# Changes to a minibinder against ureidoglycolate hydrolase

The target was ureidoglycolate hydrolase from a marine metagenome, possibly a single domain of the protein.

Target sequence: MSIFSAKKRKFPMNIKMMEKHPLGSQAFVPMSETKFFVFVAPKGKKPNTKKIESFIVPKQTGINYKPGIWHFPLISTKNMNFLVIDRKGIGNNLVIHNFKNEKISLKYK

Starting binder sequence: MEAFKFRVNENTILKLEFEPQPDGRTRVTMILRKAGSNSKKDRVKKRFYLEPSDSNAQKAAKIMRARKKLRKELAAR

Modelled complex:
Amino acid sequence: MSIFSAKKRKFPMNIKMMEKHPLGSQAFVPMSETKFFVFVAPKGKKPNTKKIESFIVPKQTGINYKPGIWHFPLISTKNMNFLVIDRKGIGNNLVIHNFKNEKISLKYK
Amino acid sequence: MEAFKFRVNENTILKLEFEPQPDGRTRVTMILRKAGSNSKKDRVKKRFYLEPSDSNAQKAAKIMRARKKLRKELAAR
């Protein structure tokens, strides 16, 4: 178990990376009564930025990333904390893809 | 044992304690209380277990269900 602290963000938001957890799922339990935003892309060698899906998650609703799903760290318009439930075990469970030649802008409207 | 404390809103604090058990389960103690009070009447508590076979999603669901029950219980006082 760990804590993820989402800092207040504004949209639209440019991103320079996405990440995945190939060895296990990762669940997030919101600890504040604030909605938050999820941005995901399908499994693959690289995140397909043309297939980024966005979701507004209502307050008091948790999420679970299946192994290998590309995502950007959770975003909110207010500071909020999450309880993180993820894999315990040996091996690297964090893969980061850095965008060098693409402009990726996250919007929810 | 891991322990976490969160301010849910201006009036409410949630505490979670995770205690490994000899049989491989994890005992979770959840306490929801009014901020600024240590009175037993201003807090509610629930204990439950995470099974070794629980997925991370199932663990999250157990925690959220327990929180929902405690929020109802605290509001009824």

Nothing here was measured in an experiment; both the structures and the effects on binding are computed predictions.

## Step 1: E2R

The binder's Glu2, in its first strand, only grazed the target's Met1 and was replaced by arginine. Predicted binding held with E2R, and the starting sequence remained the working design. Arg2 formed a hydrogen bond to the backbone of Met1, but a bond at a chain end, presumably mobile and exposed to water, may be worth little.

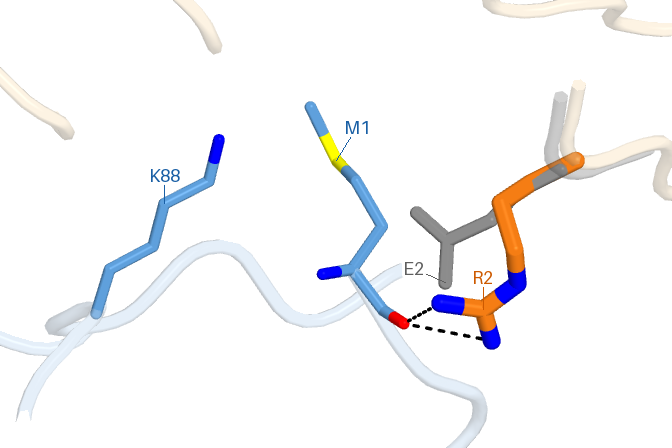
E2R beside target Met1 and Lys88, with the old side chain gray, the new one orange and the target's residues blue. The close-ups each come from a single predicted structure, whose polar contacts are dashed; the text goes by what most predictions agree on, which may be fewer bonds.

## Step 2: E2L

The same binder glutamate, at the fringe of the target's Met1, became leucine. The variant's predicted engagement with the target faded sharply, and the change was dropped. The binder could no longer be placed reliably on the target. Glu2 had contributed so little that its contacts did not explain a loss of this size.

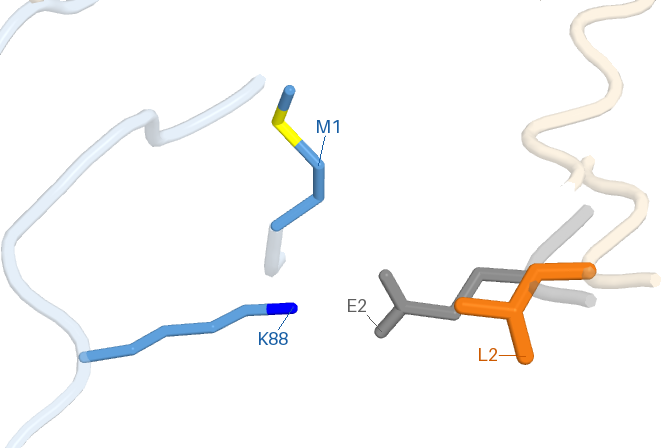
E2L overlaid on the earlier design's pose, with target Met1 and Lys88.

## Step 3: V8P

Val8, in the loop after the binder's first strand, rested against the target's Glu33 and was changed to proline. The variant was predicted to outperform the working design and took its place. The backbone at Pro8 now formed a hydrogen bond with the backbone of Glu33. Proline restricts the shapes a loop can adopt, so it may have held this one in a position suited to that bond.

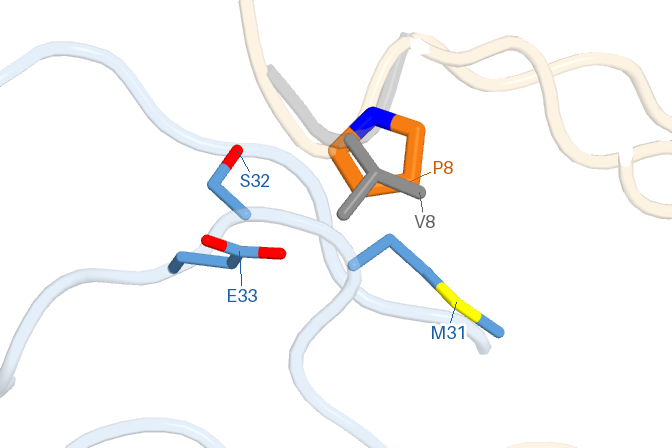
V8P with target Met31, Ser32 and Glu33.

## Step 4: K68R

Lys68, on the binder's helix, had no lasting contact with the target and was exchanged for arginine. Computed binding persisted essentially unchanged, so the working design kept its lysine. Arg68 found no steady partner either. The change preserved a positive charge and added no interaction, which probably accounted for the flat result.

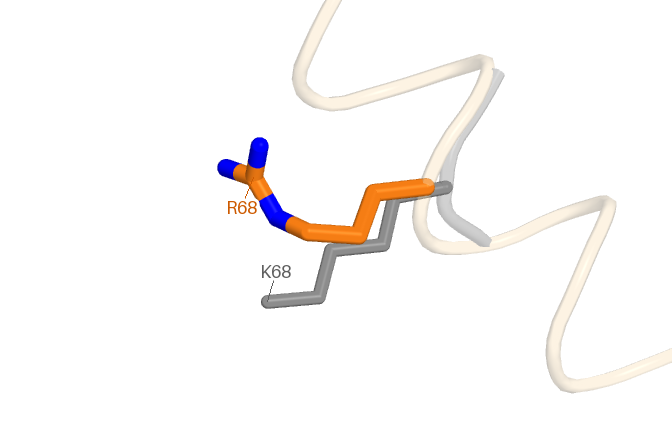
K68R, with no target residue near enough to be drawn.

## Step 5: N56V

Asn56, on the binder's helix, was changed to valine. The asparagine had hydrogen-bonded to the target's Ser25, including its backbone, and lain against Ile85 and Asp86. Predicted binding after N56V was weaker, and the change was not kept.

Val56 still met Ile85 and Asp86 and also reached the target's Gln26 and Ala27. However, the bonds to Ser25 were gone, and the binder's Ala57 lost contact with the target's Asn64. Valine's side chain cannot form hydrogen bonds, and wider surface contact apparently did not make up for them.

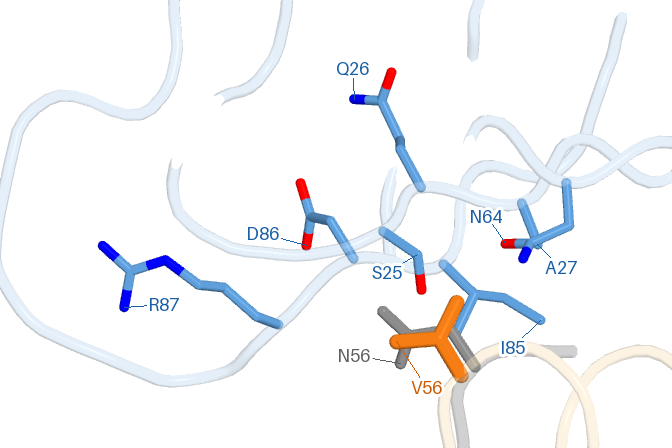
N56V among target Ser25, Gln26, Ala27, Asn64, Ile85, Asp86 and Arg87.

## Step 6: I63M

The binder's Ile63, a helix residue in light contact with the target's Val29, Leu83 and Ile85, became methionine. The prediction was a probable impairment, and isoleucine stayed.

Met63 brushed only Val29 and Leu83. The binder's Met64 traded the target's Val29 for Thr61, and the binder's Arg71 lost its salt bridge to the target's Glu33. These knock-on effects suggested that the branched isoleucine helped seat the helix in a way the more flexible methionine did not.

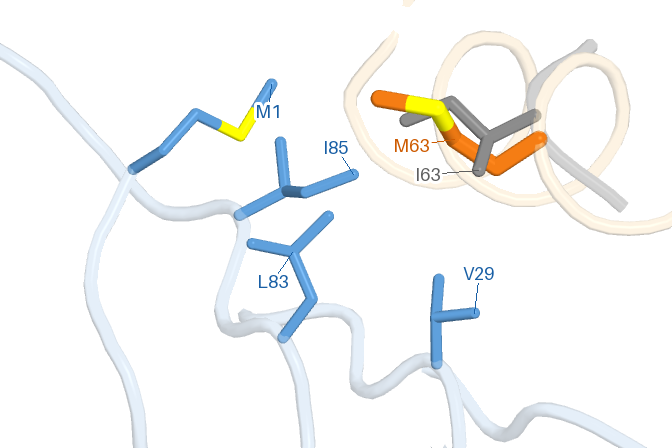
I63M with target Met1, Val29, Leu83 and Ile85.

## Step 7: N56Y

Tyrosine replaced the binder's Asn56, which had bonded to the target's Ser25 and rested on Ile85 and Asp86. With N56Y, modelled binding worsened greatly, and the variant was set aside.

Tyr56 lay against the target's Ile85, Asp86 and Arg87 but made no bond to Ser25. The whole binder shifted, and its Phe6 came away from the target's Asn81. The ring was probably too large to put a polar group where the short amide had been.

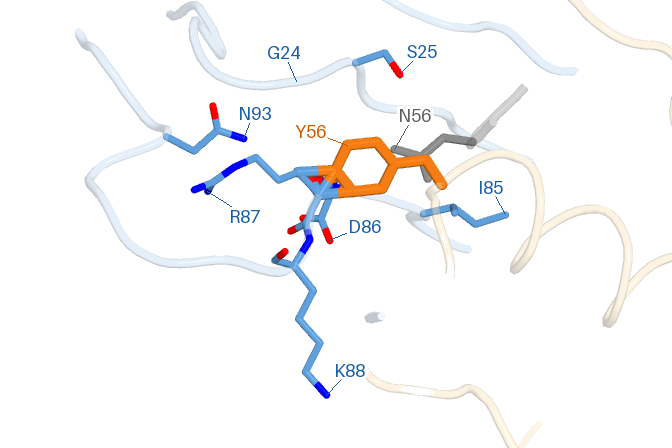
N56Y among target Gly24, Ser25, Ile85, Asp86, Arg87, Lys88 and Asn93.

## Step 8: N56L/R71Q

Two binder helix residues changed together: Asn56, the partner of the target's Ser25, became leucine, and Arg71 became glutamine. Arg71 had formed a salt bridge with the target's Glu33 and had both touched and hydrogen-bonded to Gln60. Predicted engagement fell steeply, and neither change was retained.

Leu56 stayed against the target's Ile85 and Asp86 without bonding to Ser25, while Gln71 hydrogen-bonded to Glu33 and Gln60 but had no charge for a salt bridge. The binder moved, its Asn9 leaving Glu33 and its Ala57 leaving the target's Asn64. The loss at Ser25 echoed the earlier changes to Asn56, although the two effects could not be separated here.

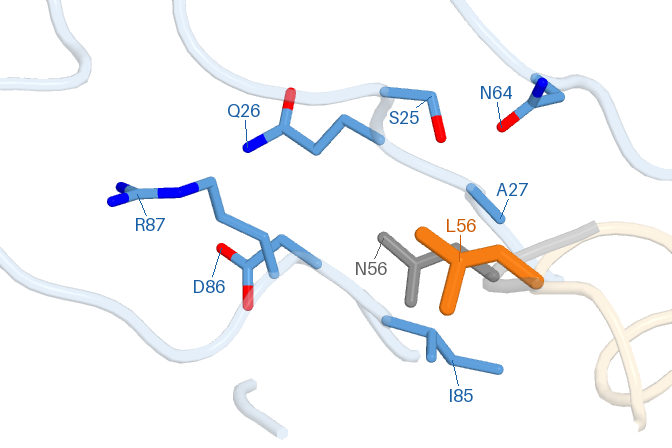
N56L with target Ser25, Gln26, Ala27, Asn64, Ile85, Asp86 and Arg87.

## Step 9: E2A/F4W

In the binder's first strand, Glu2 became alanine and Phe4 became tryptophan. Glu2 had skimmed the target's Met1, whereas Phe4 had covered Met1, Ser2, Ile3 and Leu83. The variant was predicted to perform like the working design, which stayed as it was.

Ala2 had no persistent contact, and Trp4 kept Met1, Ile3 and Leu83 but not Ser2. This greasy patch seemed to accept a larger aromatic ring, though opposing effects of the two changes could not be excluded.

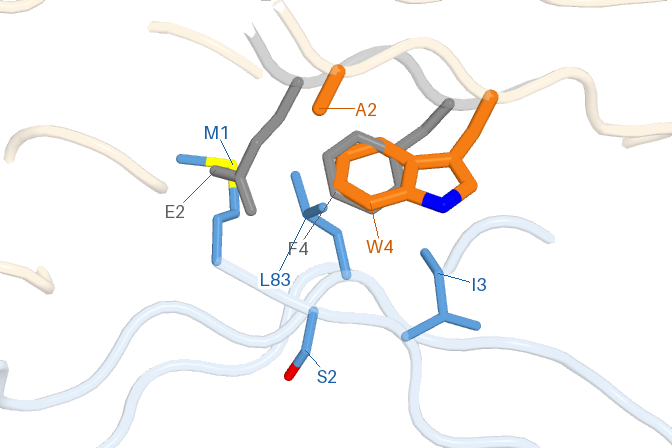
E2A/F4W with target Met1, Ser2, Ile3 and Leu83.

## Step 10: N56G

The binder's Asn56 was cut back to glycine, removing the side chain that had sat among the target's Ser25, Ile85 and Asp86. Relative to the working design, computed binding deteriorated severely, and asparagine was kept.

No dependable bound arrangement emerged. Glycine offers no side chain to bond or pack with and also tends to loosen a helix. Since smaller, similar-sized and larger replacements had all fared badly, the likeliest common cause was the loss of the amide's bonds to Ser25.

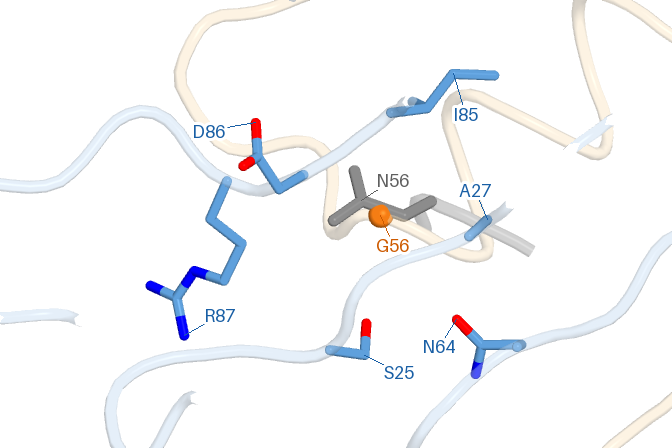
N56G with target Ser25, Ala27, Asn64, Ile85, Asp86 and Arg87.

## Step 11: F6Q/R7M

The binder's Phe6 became glutamine, and Arg7, in the adjoining loop, became methionine. Phe6 had nestled against the target's Ile3, Met31 and Asn81, while Arg7 had only glanced off Met31. Predicted binding after F6Q/R7M was far weaker, and the pair was discarded.

The model could not settle on a position for the binder. Putting a polar amide in place of a ring on a largely nonpolar surface was a plausible cause, but neither change was tried alone.

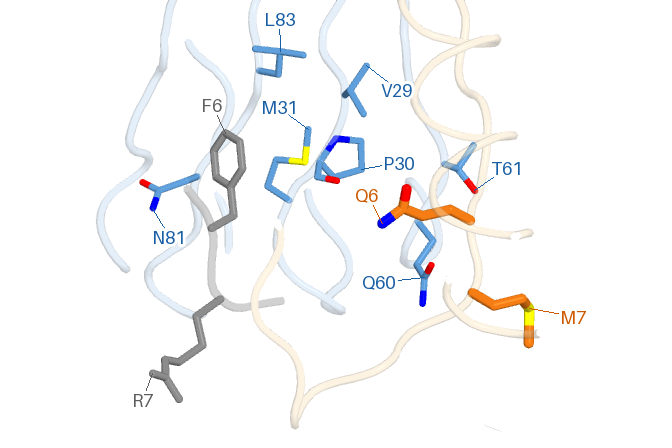
F6Q/R7M overlaid on the earlier design's pose, with target Val29, Pro30, Met31, Gln60, Thr61, Asn81 and Leu83.

## Step 12: R71Y

The binder's Arg71, salt-bridged to the target's Glu33 and bonded to Gln60, was changed to tyrosine. The predicted effect was a probable wash, and the working design kept arginine. Tyr71 hydrogen-bonded to Glu33 and gave up Gln60. A positive charge therefore seemed dispensable here, which made Leu56 the stronger suspect in step 8.

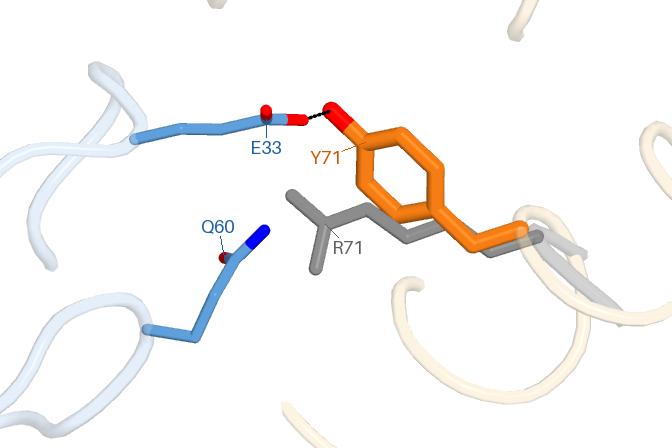
R71Y with target Glu33 and Gln60.

## Step 13: R67Y/K68R

On the binder's helix, Arg67 became tyrosine and Lys68 became arginine. Arg67 had hydrogen-bonded to the backbone of the target's Pro30, and Lys68 had lacked a regular partner. With R67Y/K68R, predicted binding improved, and both changes joined Pro8 in the working design.

Tyr67 hydrogen-bonded to the target's Glu33 and lay against Glu33 and Gln60, while Arg68 bonded to the backbone of Gln60. The binder's Leu14 and Phe18 gained contact with the target's Met31 and Leu83, respectively. The binder's Met64 moved from the target's Val29 and Gly62 to Pro30, and the binder's Asn9 lost a hydrogen bond to Glu33.

K68R alone had made no difference, so the gain probably needed Tyr67, perhaps to reseat the helix and bring Arg68 within reach. Whether tyrosine would have sufficed by itself was not tested.

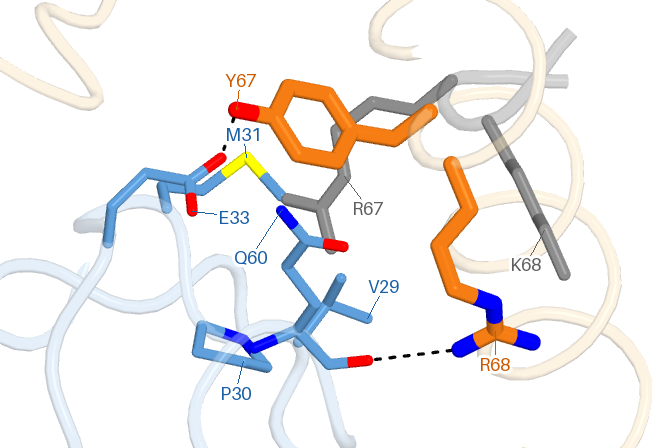
R67Y/K68R with target Val29, Pro30, Met31, Glu33 and Gln60.

## Step 14: L16P

Leu16, in the binder's second strand, made marginal contact with the target's Met31 and Leu83 and was changed to proline. The variant's modelled engagement collapsed, and leucine was retained. Its placement on the target was too uncertain to read contacts from. Proline lacks the backbone NH used in strand pairing, so the damage probably lay in the binder's own sheet.

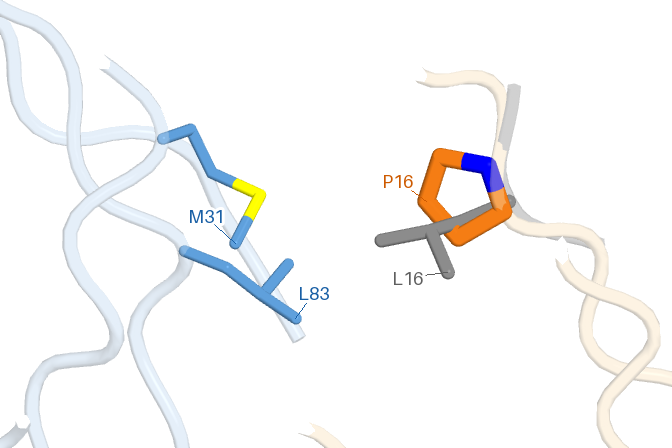
L16P overlaid on the earlier design's pose, with target Met31 and Leu83.

## Step 15: L14Q/A60D

The binder's Leu14, in the second strand, became glutamine, and its Ala60, on the helix, became aspartate. Leu14 had leaned on the target's Met31, and Ala60 had sat just within reach of Ala27, Val29 and Ile85. The variant was predicted to underperform the working design by a wide margin and was not adopted.

No trustworthy complex was obtained. Both changes put polar groups against nonpolar surfaces, where shedding water is costly, especially for a charged aspartate. Either or both could have been responsible.

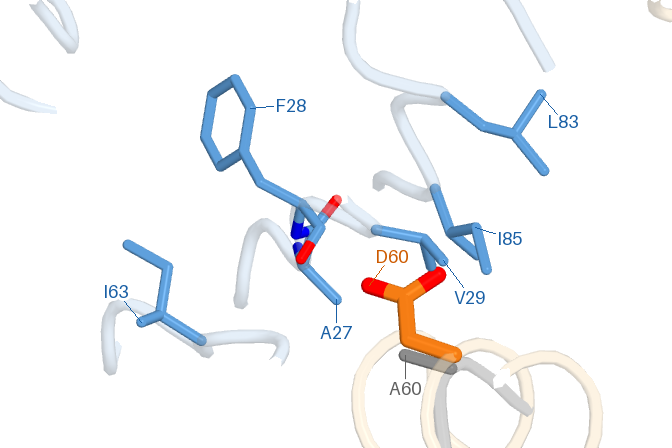
A60D overlaid on the earlier design's pose, with target Ala27, Phe28, Val29, Ile63, Leu83 and Ile85.

## Step 16: A60H

The binder's Ala60, lightly touching the target's Ala27, Val29 and Ile85, was changed on its own to histidine. Predicted binding deteriorated greatly, so alanine stayed.

His60 pressed against the target's Ala27, Val29, Gly62 and Ile63 and hydrogen-bonded to its Asn64. The binder's Pro8 and Asn9 gained contacts with Glu33, and its Met64 swapped Thr61 for Val29, but its Asn56 lost a hydrogen bond to Ser25. More contact did not mean a better design: a bulky polar ring in this tight, nonpolar spot may have disturbed the helix and the Asn56 anchor.

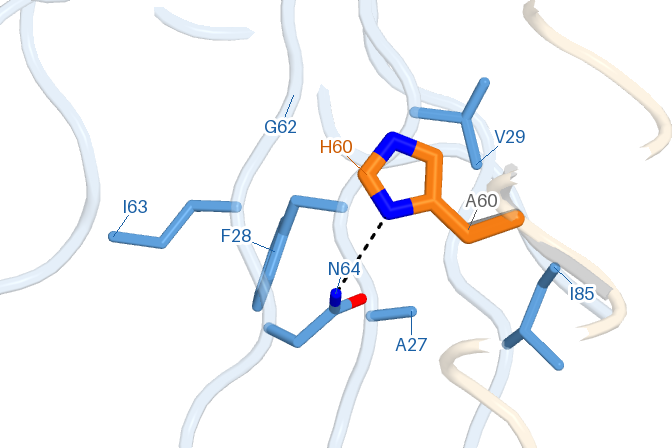
A60H with target Ala27, Phe28, Val29, Gly62, Ile63, Asn64 and Ile85.

## Step 17: N9D

Asn9, in the binder loop beside Pro8, only just reached the target's Glu33 and was changed to aspartate. Predicted binding after N9D was stronger, and this variant became the working design.

Asp9 settled against Glu33, and the binder's Met64 regained the target's Val29. The binder's Arg71 still touched Glu33 but no longer formed a salt bridge. Bringing like charges together is normally unfavorable, so these contacts did not readily explain the gain; aspartate may instead have steadied the loop.

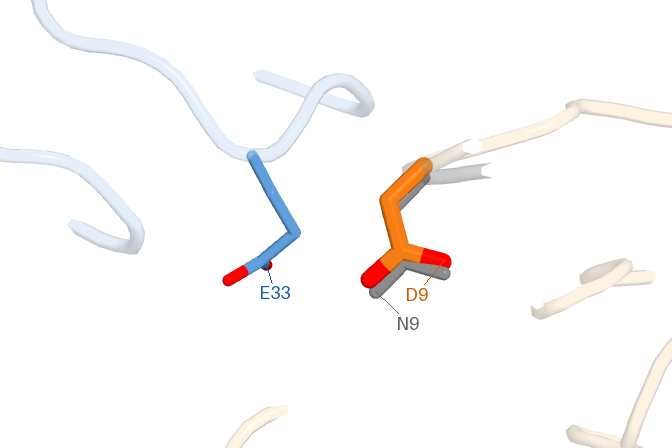
N9D beside target Glu33.

## Step 18: L16F/A57G

The binder's Leu16 became phenylalanine and its Ala57 became glycine. Leu16 had bordered the target's Met31 and Leu83, and Ala57, on the helix, had rested on the target's Asn64. The pair was a probable impairment to predicted binding and was not carried forward.

Phe16 made firmer contact with Met31, but the binder's Phe18 lost Leu83, and Gly57 only skimmed the target's Ala27 and Asn64. Crowding by the new ring or a looser helix could each have contributed.

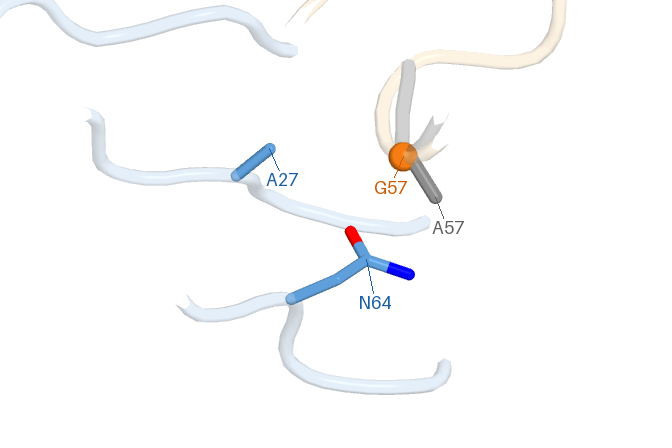
A57G with target Ala27 and Asn64.

## The final design

The best design carried V8P/N9D/R67Y/K68R. It was predicted to bind far better than the starting sequence, with a confidently modelled interface.

Final binder sequence: MEAFKFRPDENTILKLEFEPQPDGRTRVTMILRKAGSNSKKDRVKKRFYLEPSDSNAQKAAKIMRAYRKLRKELAAR

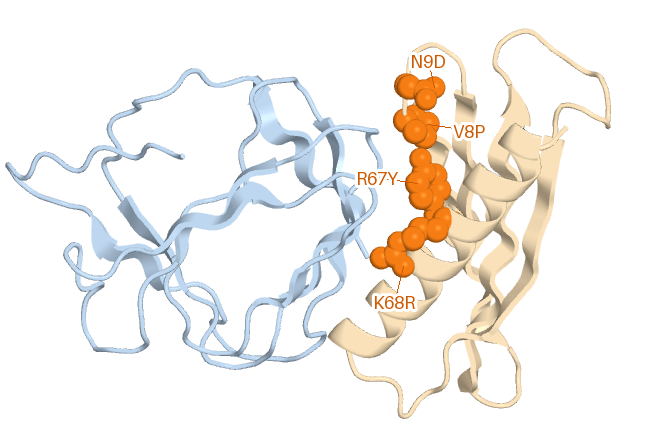
The whole final complex, with the target pale blue, the binder pale orange and the side chains that differ from the start as orange spheres.

## What this target wants from a binder

The predictions favored nonpolar cover for the target's Met1, Ile3, Met31 and Leu83, supplied by the binder's Phe4, Phe6, Leu14 and Phe18. Tryptophan appeared acceptable at position 4, whereas the paired changes that put glutamine at 6 or 14 fared very badly.

On the binder's helix, they favored asparagine at 56, bonded to the target's Ser25; no replacement tried matched it. Beside it, Ala57 met the target's Asn64 and Lys59 met Ile85. Position 60 did best with a small nonpolar side chain and position 63 with isoleucine, while Met64 covered the target's Val29, Pro30, Gln60 and Thr61.

All the retained changes lay around the target's Glu33 and Gln60. There the predictions favored proline and aspartate at binder loop positions 8 and 9, and tyrosine at 67 together with arginine at 68, without requiring a salt bridge from position 71. They argued against proline within the second strand, bulk or charge at 60, the unexplained leucine at 2, and any added contact bought at the expense of the bonds to Ser25.